Interviewer: A lone tryptophan sits on a helix of this target, an archaeal DUF424 family protein, and a 93-residue minibinder is modelled against the surface around it.

The target sequence is: MVIVGDDMVAKVRVNMFPCENKTEIEVVSNSDGDFIITVVSSCAKAKKFIEGLNPLSLTDLSNKSESKIFKKFIESDMSANCLVLSGVLTAGWVEAGMIARSMAKKGVPLSIEFIE

The starting binder is: SIYEAAMRIVRRLIRRSPNPSIRKFFRLIYRQLAKLKKKYDDDDDDDDDDLRRERRKVAKILTEALNSEWFKKLVDDETIRMMRQVIRILENN

Co-folded model of the target and the binder:
Amino acid sequence: MVIVGDDMVAKVRVNMFPCENKTEIEVVSNSDGDFIITVVSSCAKAKKFIEGLNPLSLTDLSNKSESKIFKKFIESDMSANCLVLSGVLTAGWVEAGMIARSMAKKGVPLSIEFIE
Amino acid sequence: SIYEAAMRIVRRLIRRSPNPSIRKFFRLIYRQLAKLKKKYDDDDDDDDDDLRRERRKVAKILTEALNSEWFKKLVDDETIRMMRQVIRILENN
Repeated sequence: MVIVGDDMVAKVRVNMFPCENKTEIEVVSNSDGDFIITVVSSCAKAKKFIEGLNPLSLTDLSNKSESKIFKKFIESDMSANCLVLSGVLTAGWVEAGMIARSMAKKGVPLSIEFIE
Repeated sequence: SIYEAAMRIVRRLIRRSPNPSIRKFFRLIYRQLAKLKKKYDDDDDDDDDDLRRERRKVAKILTEALNSEWFKKLVDDETIRMMRQVIRILENN
């Protein structure tokens, strides 16, 4: 199919344990080159963290020391090990072209697994 | 200018990149440099600390892409070399 403008939406789902919360994060760029996050989450902390971030710049997605994403995470009541931060960055990286959509379409989860 | 030199290379990166995501990334970089060039052209005072800081933020973005296997798997060595050339231009002035 040639004409489908099926540029995959830059969207990820973060599944957490033991809280079992699910957070879906979508990032879309606008005409100014800024990035807009939307969130659907069963976690009130994740919603609070994400809903104050807009708009994001490419610097926010890529420069840890200058990023308001990292600053807000540090100031938040999110657990330090919560994967939502990585979810925001990963969705943002797909929208910014830093992760190719062809790689994202493979649907391979990024994961932390407990092992013996 | 610093910005014109960097933008010339980034335009070539856009033209030679077959992957649509990679082209979008370089177009975002180009747009950021164009904004900085406009500030520089409009003010034409010394290349002040704010402009220097801003262009180093762009260099950092390129560096982060080069630190990522997500990005490096999709670009050839020439693209990496050209990106490093842009970084040098932005950081060394």

Designer: Every structure and outcome here is a computed prediction, with nothing measured at the bench. Each candidate is compared with the parent sequence, the best design so far.

Interviewer: Binder K57 rests against target E66, and binder W70 against target I99, M103 and L110. Suppose K57R/W70Q is introduced. What happens to binding?

Designer: Probably little change, so the parent stays. R57 adds a salt bridge to E66, while Q70 keeps only I99. A gain may be offsetting a loss.

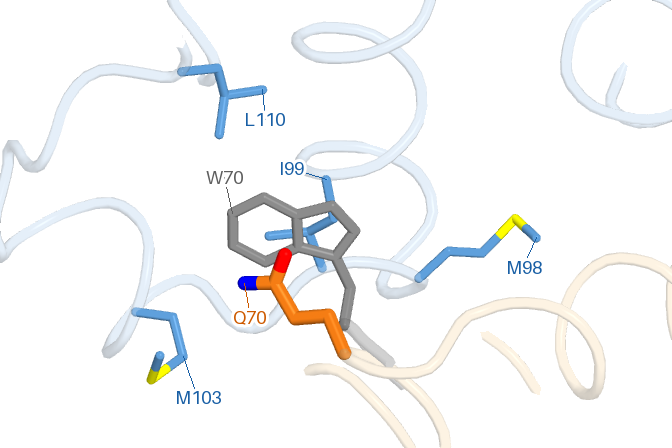
W70Q beside target I99, M103 and L110, with the old side chain gray, the new one orange and target residues blue. Dashes in these pictures mark polar contacts in a single prediction; the text goes by what most predictions agree on, which may be fewer bonds.

Interviewer: Binder L74 touches target A100, and K57 meets target E66. Does K57R/L74M impair binding?

Designer: No, predicted binding improves, and this becomes the parent. R57 forms its salt bridge, and M74 reaches target M98 and I99 as well as A100. Flexible methionine may suit that nonpolar loop, though neither swap can take sole credit.

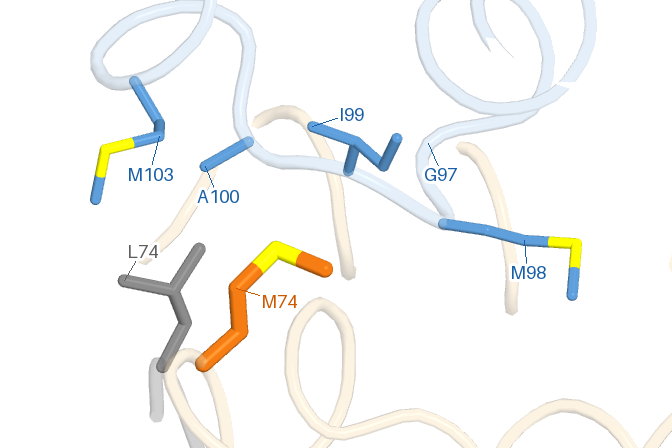
L74M beside target M98, I99 and A100.

Interviewer: Binder L28 sits on target A96, and W70 covers target I99, M103 and L110. How does L28H/W70N alter the interaction?

Designer: The predicted interaction is greatly diminished. H28 touches target F35 and A96, but N70 only grazes I99. Both swaps put polar groups against nonpolar surface, which is probably costly.

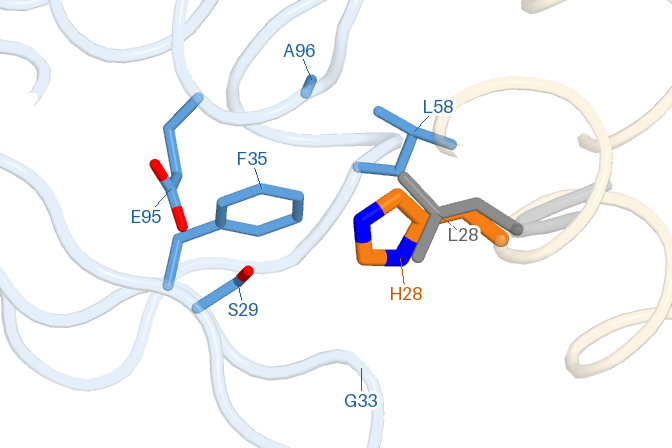
L28H beside target F35 and A96.

Interviewer: Binder I61, on helix 3, contacts target L58, T59 and S62. Suppose the swap is I61V?

Designer: Binding probably changes little, and I61 stays. The shorter valine retains only L58, while binder Q32 and K35 gain contacts. Isoleucine's extra reach seems dispensable.

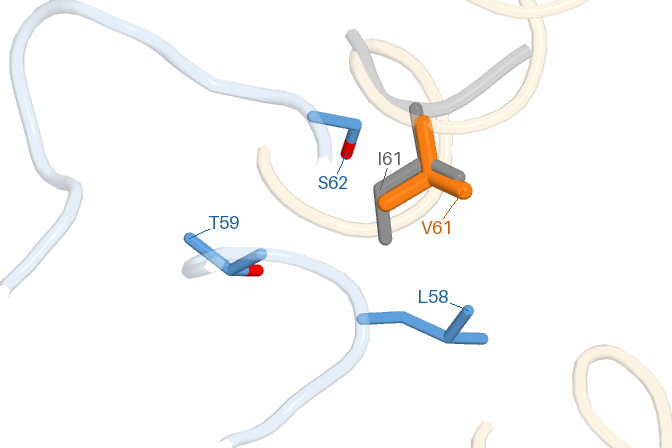
I61V beside target L58, T59 and S62.

Interviewer: Back to binder L28, against target A96. Does L28H alone impair binding?

Designer: Yes, predicted binding is impaired. Histidine touches target G33, F35 and A96, but its polar ring probably suits them poorly despite the added contact. The drop is smaller than with L28H/W70N, suggesting that W70N does harm of its own.

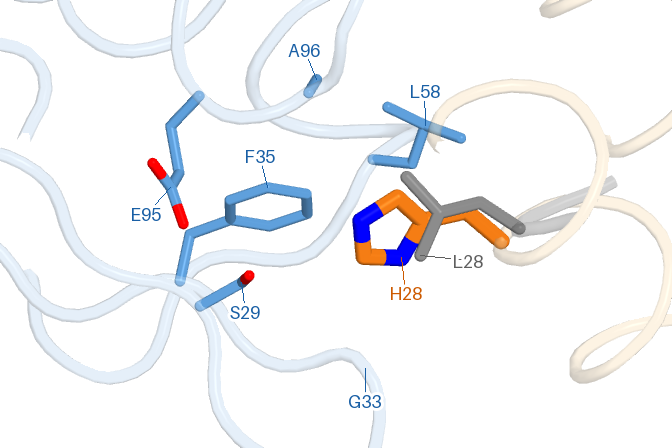
L28H beside target G33, F35 and A96.

Interviewer: Binder K24 hydrogen-bonds to target S29 and the E95 backbone, and forms a salt bridge with E95 near the target's positive R101. W70 lies on target I99, M103 and L110. How does K24R/W70N alter the interaction?

Designer: It is diminished in the prediction. R24 keeps lysine's contacts and also presses against E95, whereas N70 merely brushes target M98 and I99. Losing the large aromatic ring is the likelier cause.

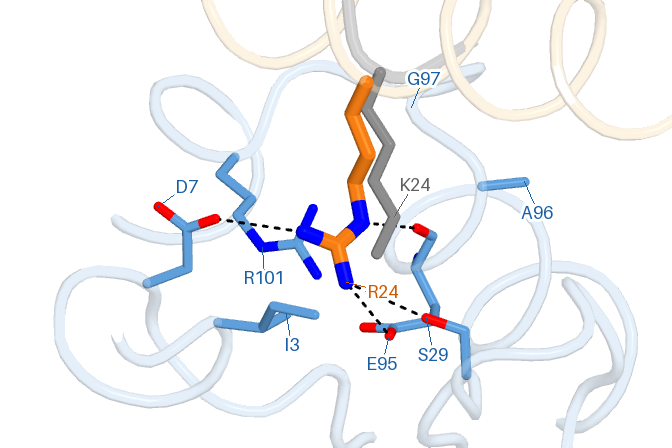
K24R beside target S29, E95 and R101.

Interviewer: Binder S21 touches target G97 and hydrogen-bonds to the R101 backbone. Binder E64 touches target S62 and forms a salt bridge with target K64. What would S21I/E64Q do?

Designer: Binding would probably weaken sharply. The binder can't be placed reliably, so there are no new contacts to interpret. Isoleucine lacks serine's hydroxyl and may crowd the loop, but glutamine also removes a charge.

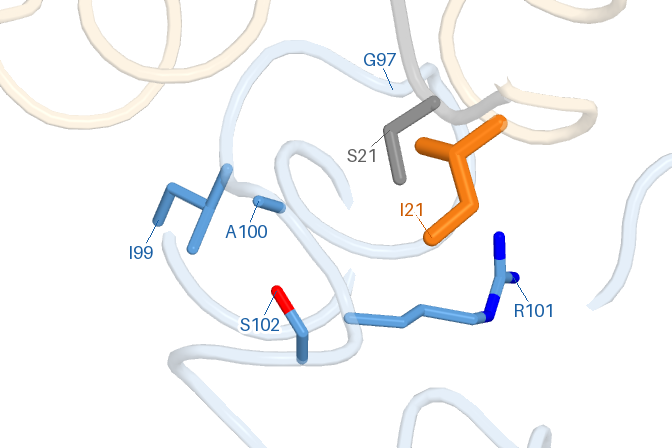
S21I beside target G97 and R101.

Interviewer: With binder S21 at target G97 and R101, and L28 on target A96, does S21A/L28M impair binding?

Designer: Yes, severely, by prediction. A21 keeps G97 but loses the backbone hydrogen bond, while M28 adds target F35. Binder R31 also loses a hydrogen bond to the target's S31 backbone. The missing hydroxyl is a plausible cause, though methionine may contribute.

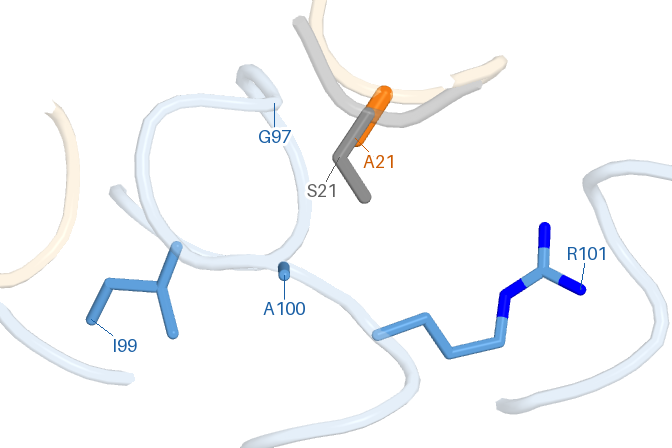
S21A beside target G97 and R101.

Interviewer: Binder K24 bonds with target S29 and E95, and R57 pairs with target E66. How does K24R/R57D alter the interaction?

Designer: It leaves the predicted interaction about the same, and neither swap is kept. R24 preserves lysine's bonds. D57 gives up E66 but hydrogen-bonds to target T59 and N63, which may explain why reversing the charge is tolerated.

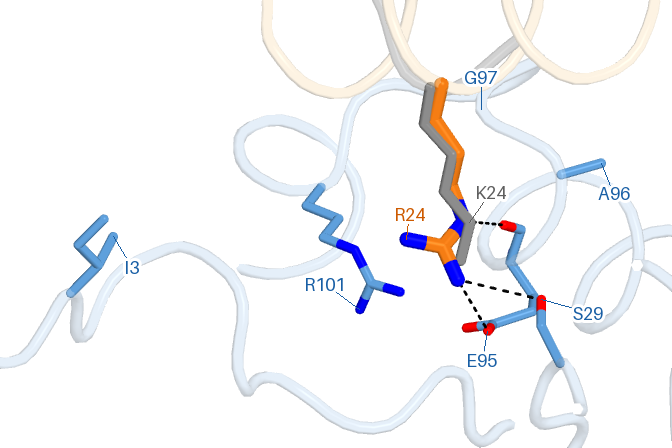
K24R beside target S29, E95 and R101.

Interviewer: Binder A65 scarcely reaches target M98. Suppose A65I is introduced?

Designer: Probably little change in binding, so alanine stays. I65 settles against M98, but binder F71 and M74 lose touch with it. The swap appears to trade one contact for others.

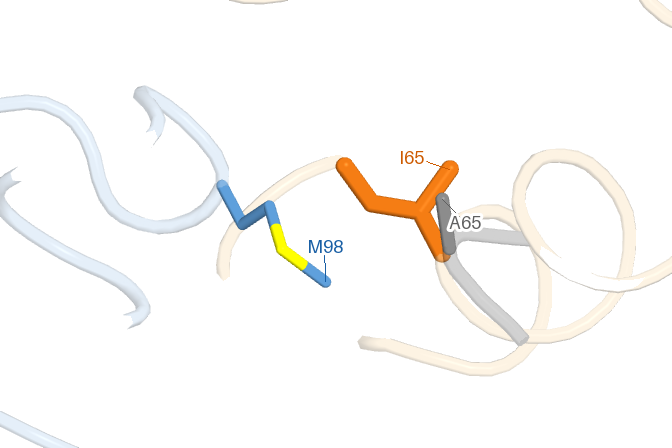
A65I beside target M98.

Interviewer: Binder R31 hydrogen-bonds to the backbone of target S31 and D32. Does R31H impair binding?

Designer: No, predicted binding is left intact, and the parent is unchanged. H31 only skims D32, so those hydrogen bonds seem to contribute little, perhaps because water can replace them.

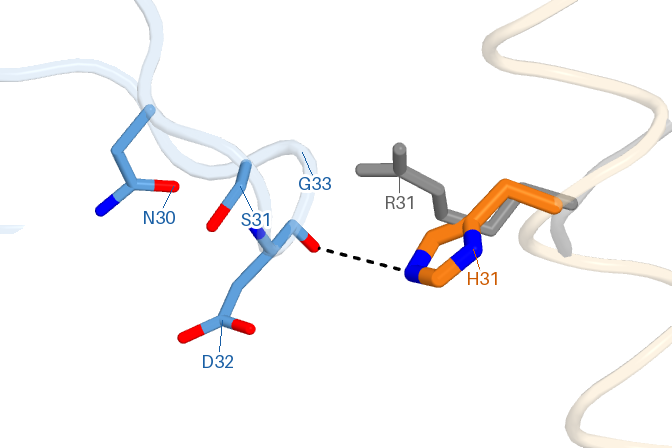
R31H beside target S31 and D32.

Interviewer: Binder I29 grazes target L58, while K24 holds target S29 and E95. How does K24R/I29M alter the interaction?

Designer: The modelled interaction is diminished. R24 retains its bonds and adds contact with target E95 and A96, and M29 still just grazes L58. The contacts don't explain the decline.

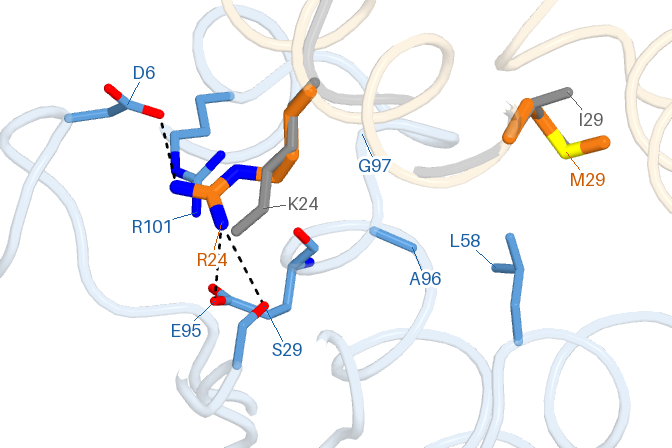
K24R/I29M beside target S29, L58 and E95.

Interviewer: Binder F25, on helix 2, lies against target G97 and M98. What would happen with F25A?

Designer: Binding would probably weaken. Alanine keeps G97 but no longer reaches M98. Glycine leaves the backbone exposed, and a flat ring likely covers both that and the neighbouring methionine far more fully than a methyl group.

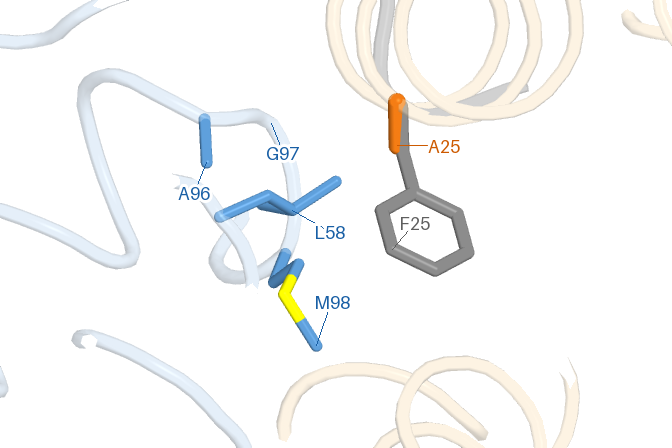
F25A beside target G97 and M98.

Interviewer: Does F25R, replacing the same ring over target G97 and M98, impair binding?

Designer: Yes, predicted binding is greatly impaired, and no dependable bound arrangement emerges. Size alone apparently isn't enough: burying a charge here probably costs more than leaving a gap.

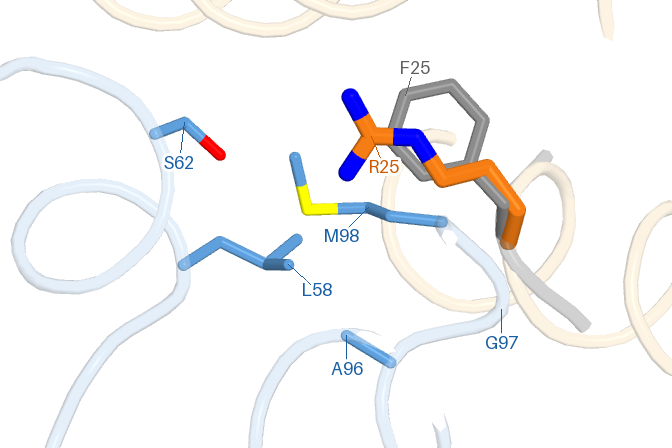
F25R beside target A96, G97 and M98.

Interviewer: Binder R57 pairs with target E66, and M74 spans target M98, I99 and A100. How does R57H/M74F alter the interaction?

Designer: It is essentially unaltered in the prediction, so the parent stands. H57 touches E66 without a salt bridge, and F74 contacts target A100 and M103. Position 74 seems able to take another large nonpolar side chain.

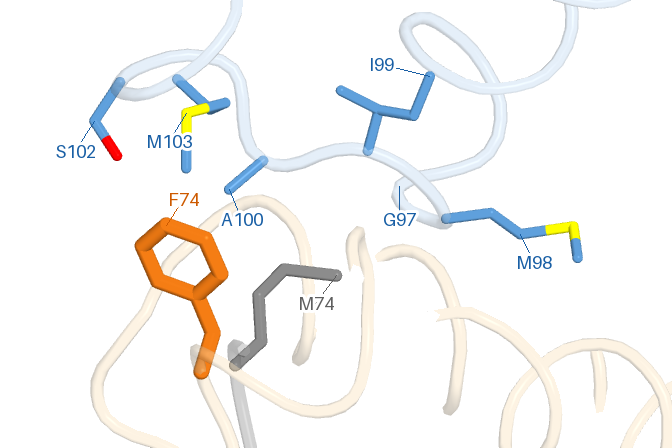
M74F beside target M98, A100 and M103.

Interviewer: Binder S21 bonds to the target's R101 backbone, and K24 to target S29 and E95. Suppose S21N/K24H is introduced?

Designer: Binding would probably weaken a great deal. N21 still touches target G97 but loses its hydrogen bond. H24 keeps the E95 backbone bond and meets target A96, but loses S29 and the salt bridge. Those polar losses likely matter, though the two swaps can't be separated.

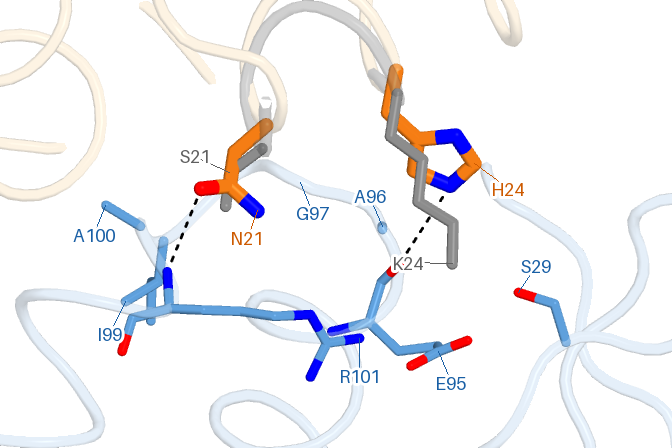
S21N/K24H beside target S29, E95, G97 and R101.

Interviewer: Binder E64 leans on target S62 and pairs with the target's K64. Does E64V impair binding?

Designer: No, it improves predicted binding and joins the parent sequence. Valine gives up the salt bridge, keeps S62 and gains target W93, the tryptophan. Nonpolar contact with that ring is probably worth more than a charge pair competing with water.

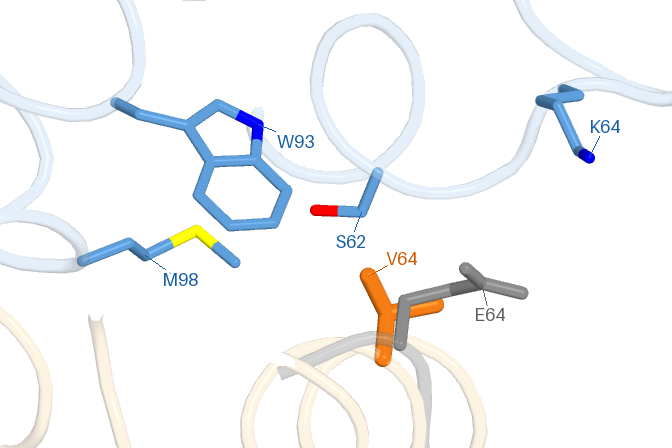
E64V beside target S62, K64 and W93.

Interviewer: In this parent, binder I22 hardly touches target G97, and R31 only brushes target S31, D32 and G33. How does I22A/R31L alter the interaction?

Designer: The predicted interaction is enhanced, and both swaps are kept. A22 remains at the fringe of G97, while L31 rests against D32. Closer packing by leucine may help, but neither swap is seen alone.

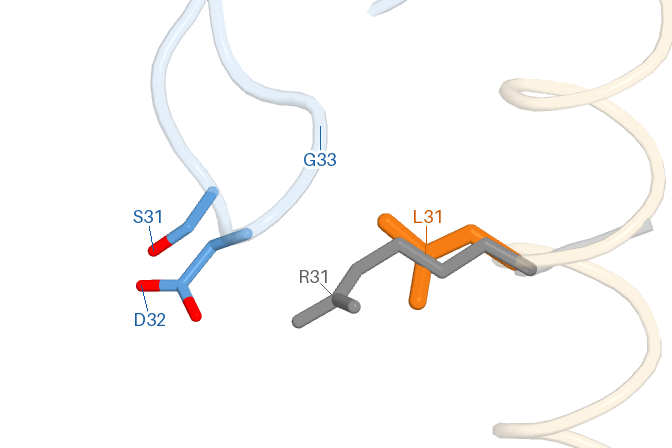
R31L beside target S31, D32 and G33.

Interviewer: Which design comes out best overall?

Designer: That candidate, carrying I22A/R31L/K57R/E64V/L74M. It is predicted to bind far better than the start, with a confidently modelled interface.

Its sequence is: SIYEAAMRIVRRLIRRSPNPSARKFFRLIYLQLAKLKKKYDDDDDDDDDDLRRERRRVAKILTVALNSEWFKKMVDDETIRMMRQVIRILENN

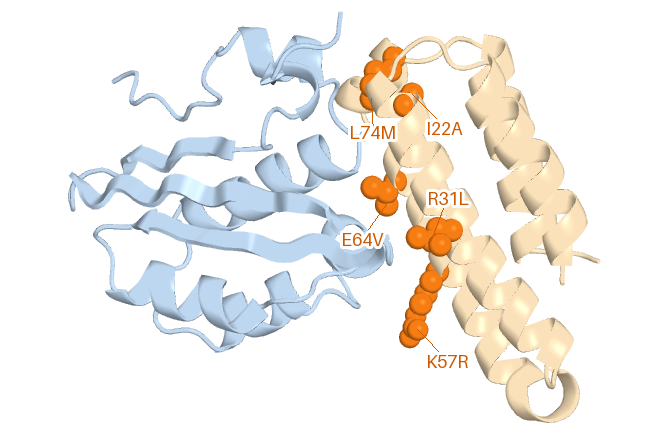
The whole final complex, with the target pale blue, the binder pale orange and side chains that differ from the start as orange spheres.

Interviewer: What does this target want from a binder?

Designer: The predictions favor nonpolar cover over the target's W93 and its stretch from A96 to M103. On the binder, that means an aromatic ring at 25 over G97 and M98, leucine at 28 against A96, and valine at 64 beside W93. Tryptophan at 70 spans target W93, I99, M103 and L110, with a large nonpolar residue at 74 alongside.

They also favor keeping the polar anchors on binder helix 2: serine at 21 for the target's R101 backbone, and a long, positive side chain at 24 for target S29 and E95. That evidence comes from paired swaps, and lysine is the safer choice at 24. Binder positions 31, 57, 61 and 65 look more forgiving.

The changes to avoid, by these predictions, are shrinking or charging 25, histidine at 28, asparagine at 70, and disrupting the anchors. Added contacts are no guarantee of a predicted gain, and the salt bridges to target K64 and E66 appear expendable.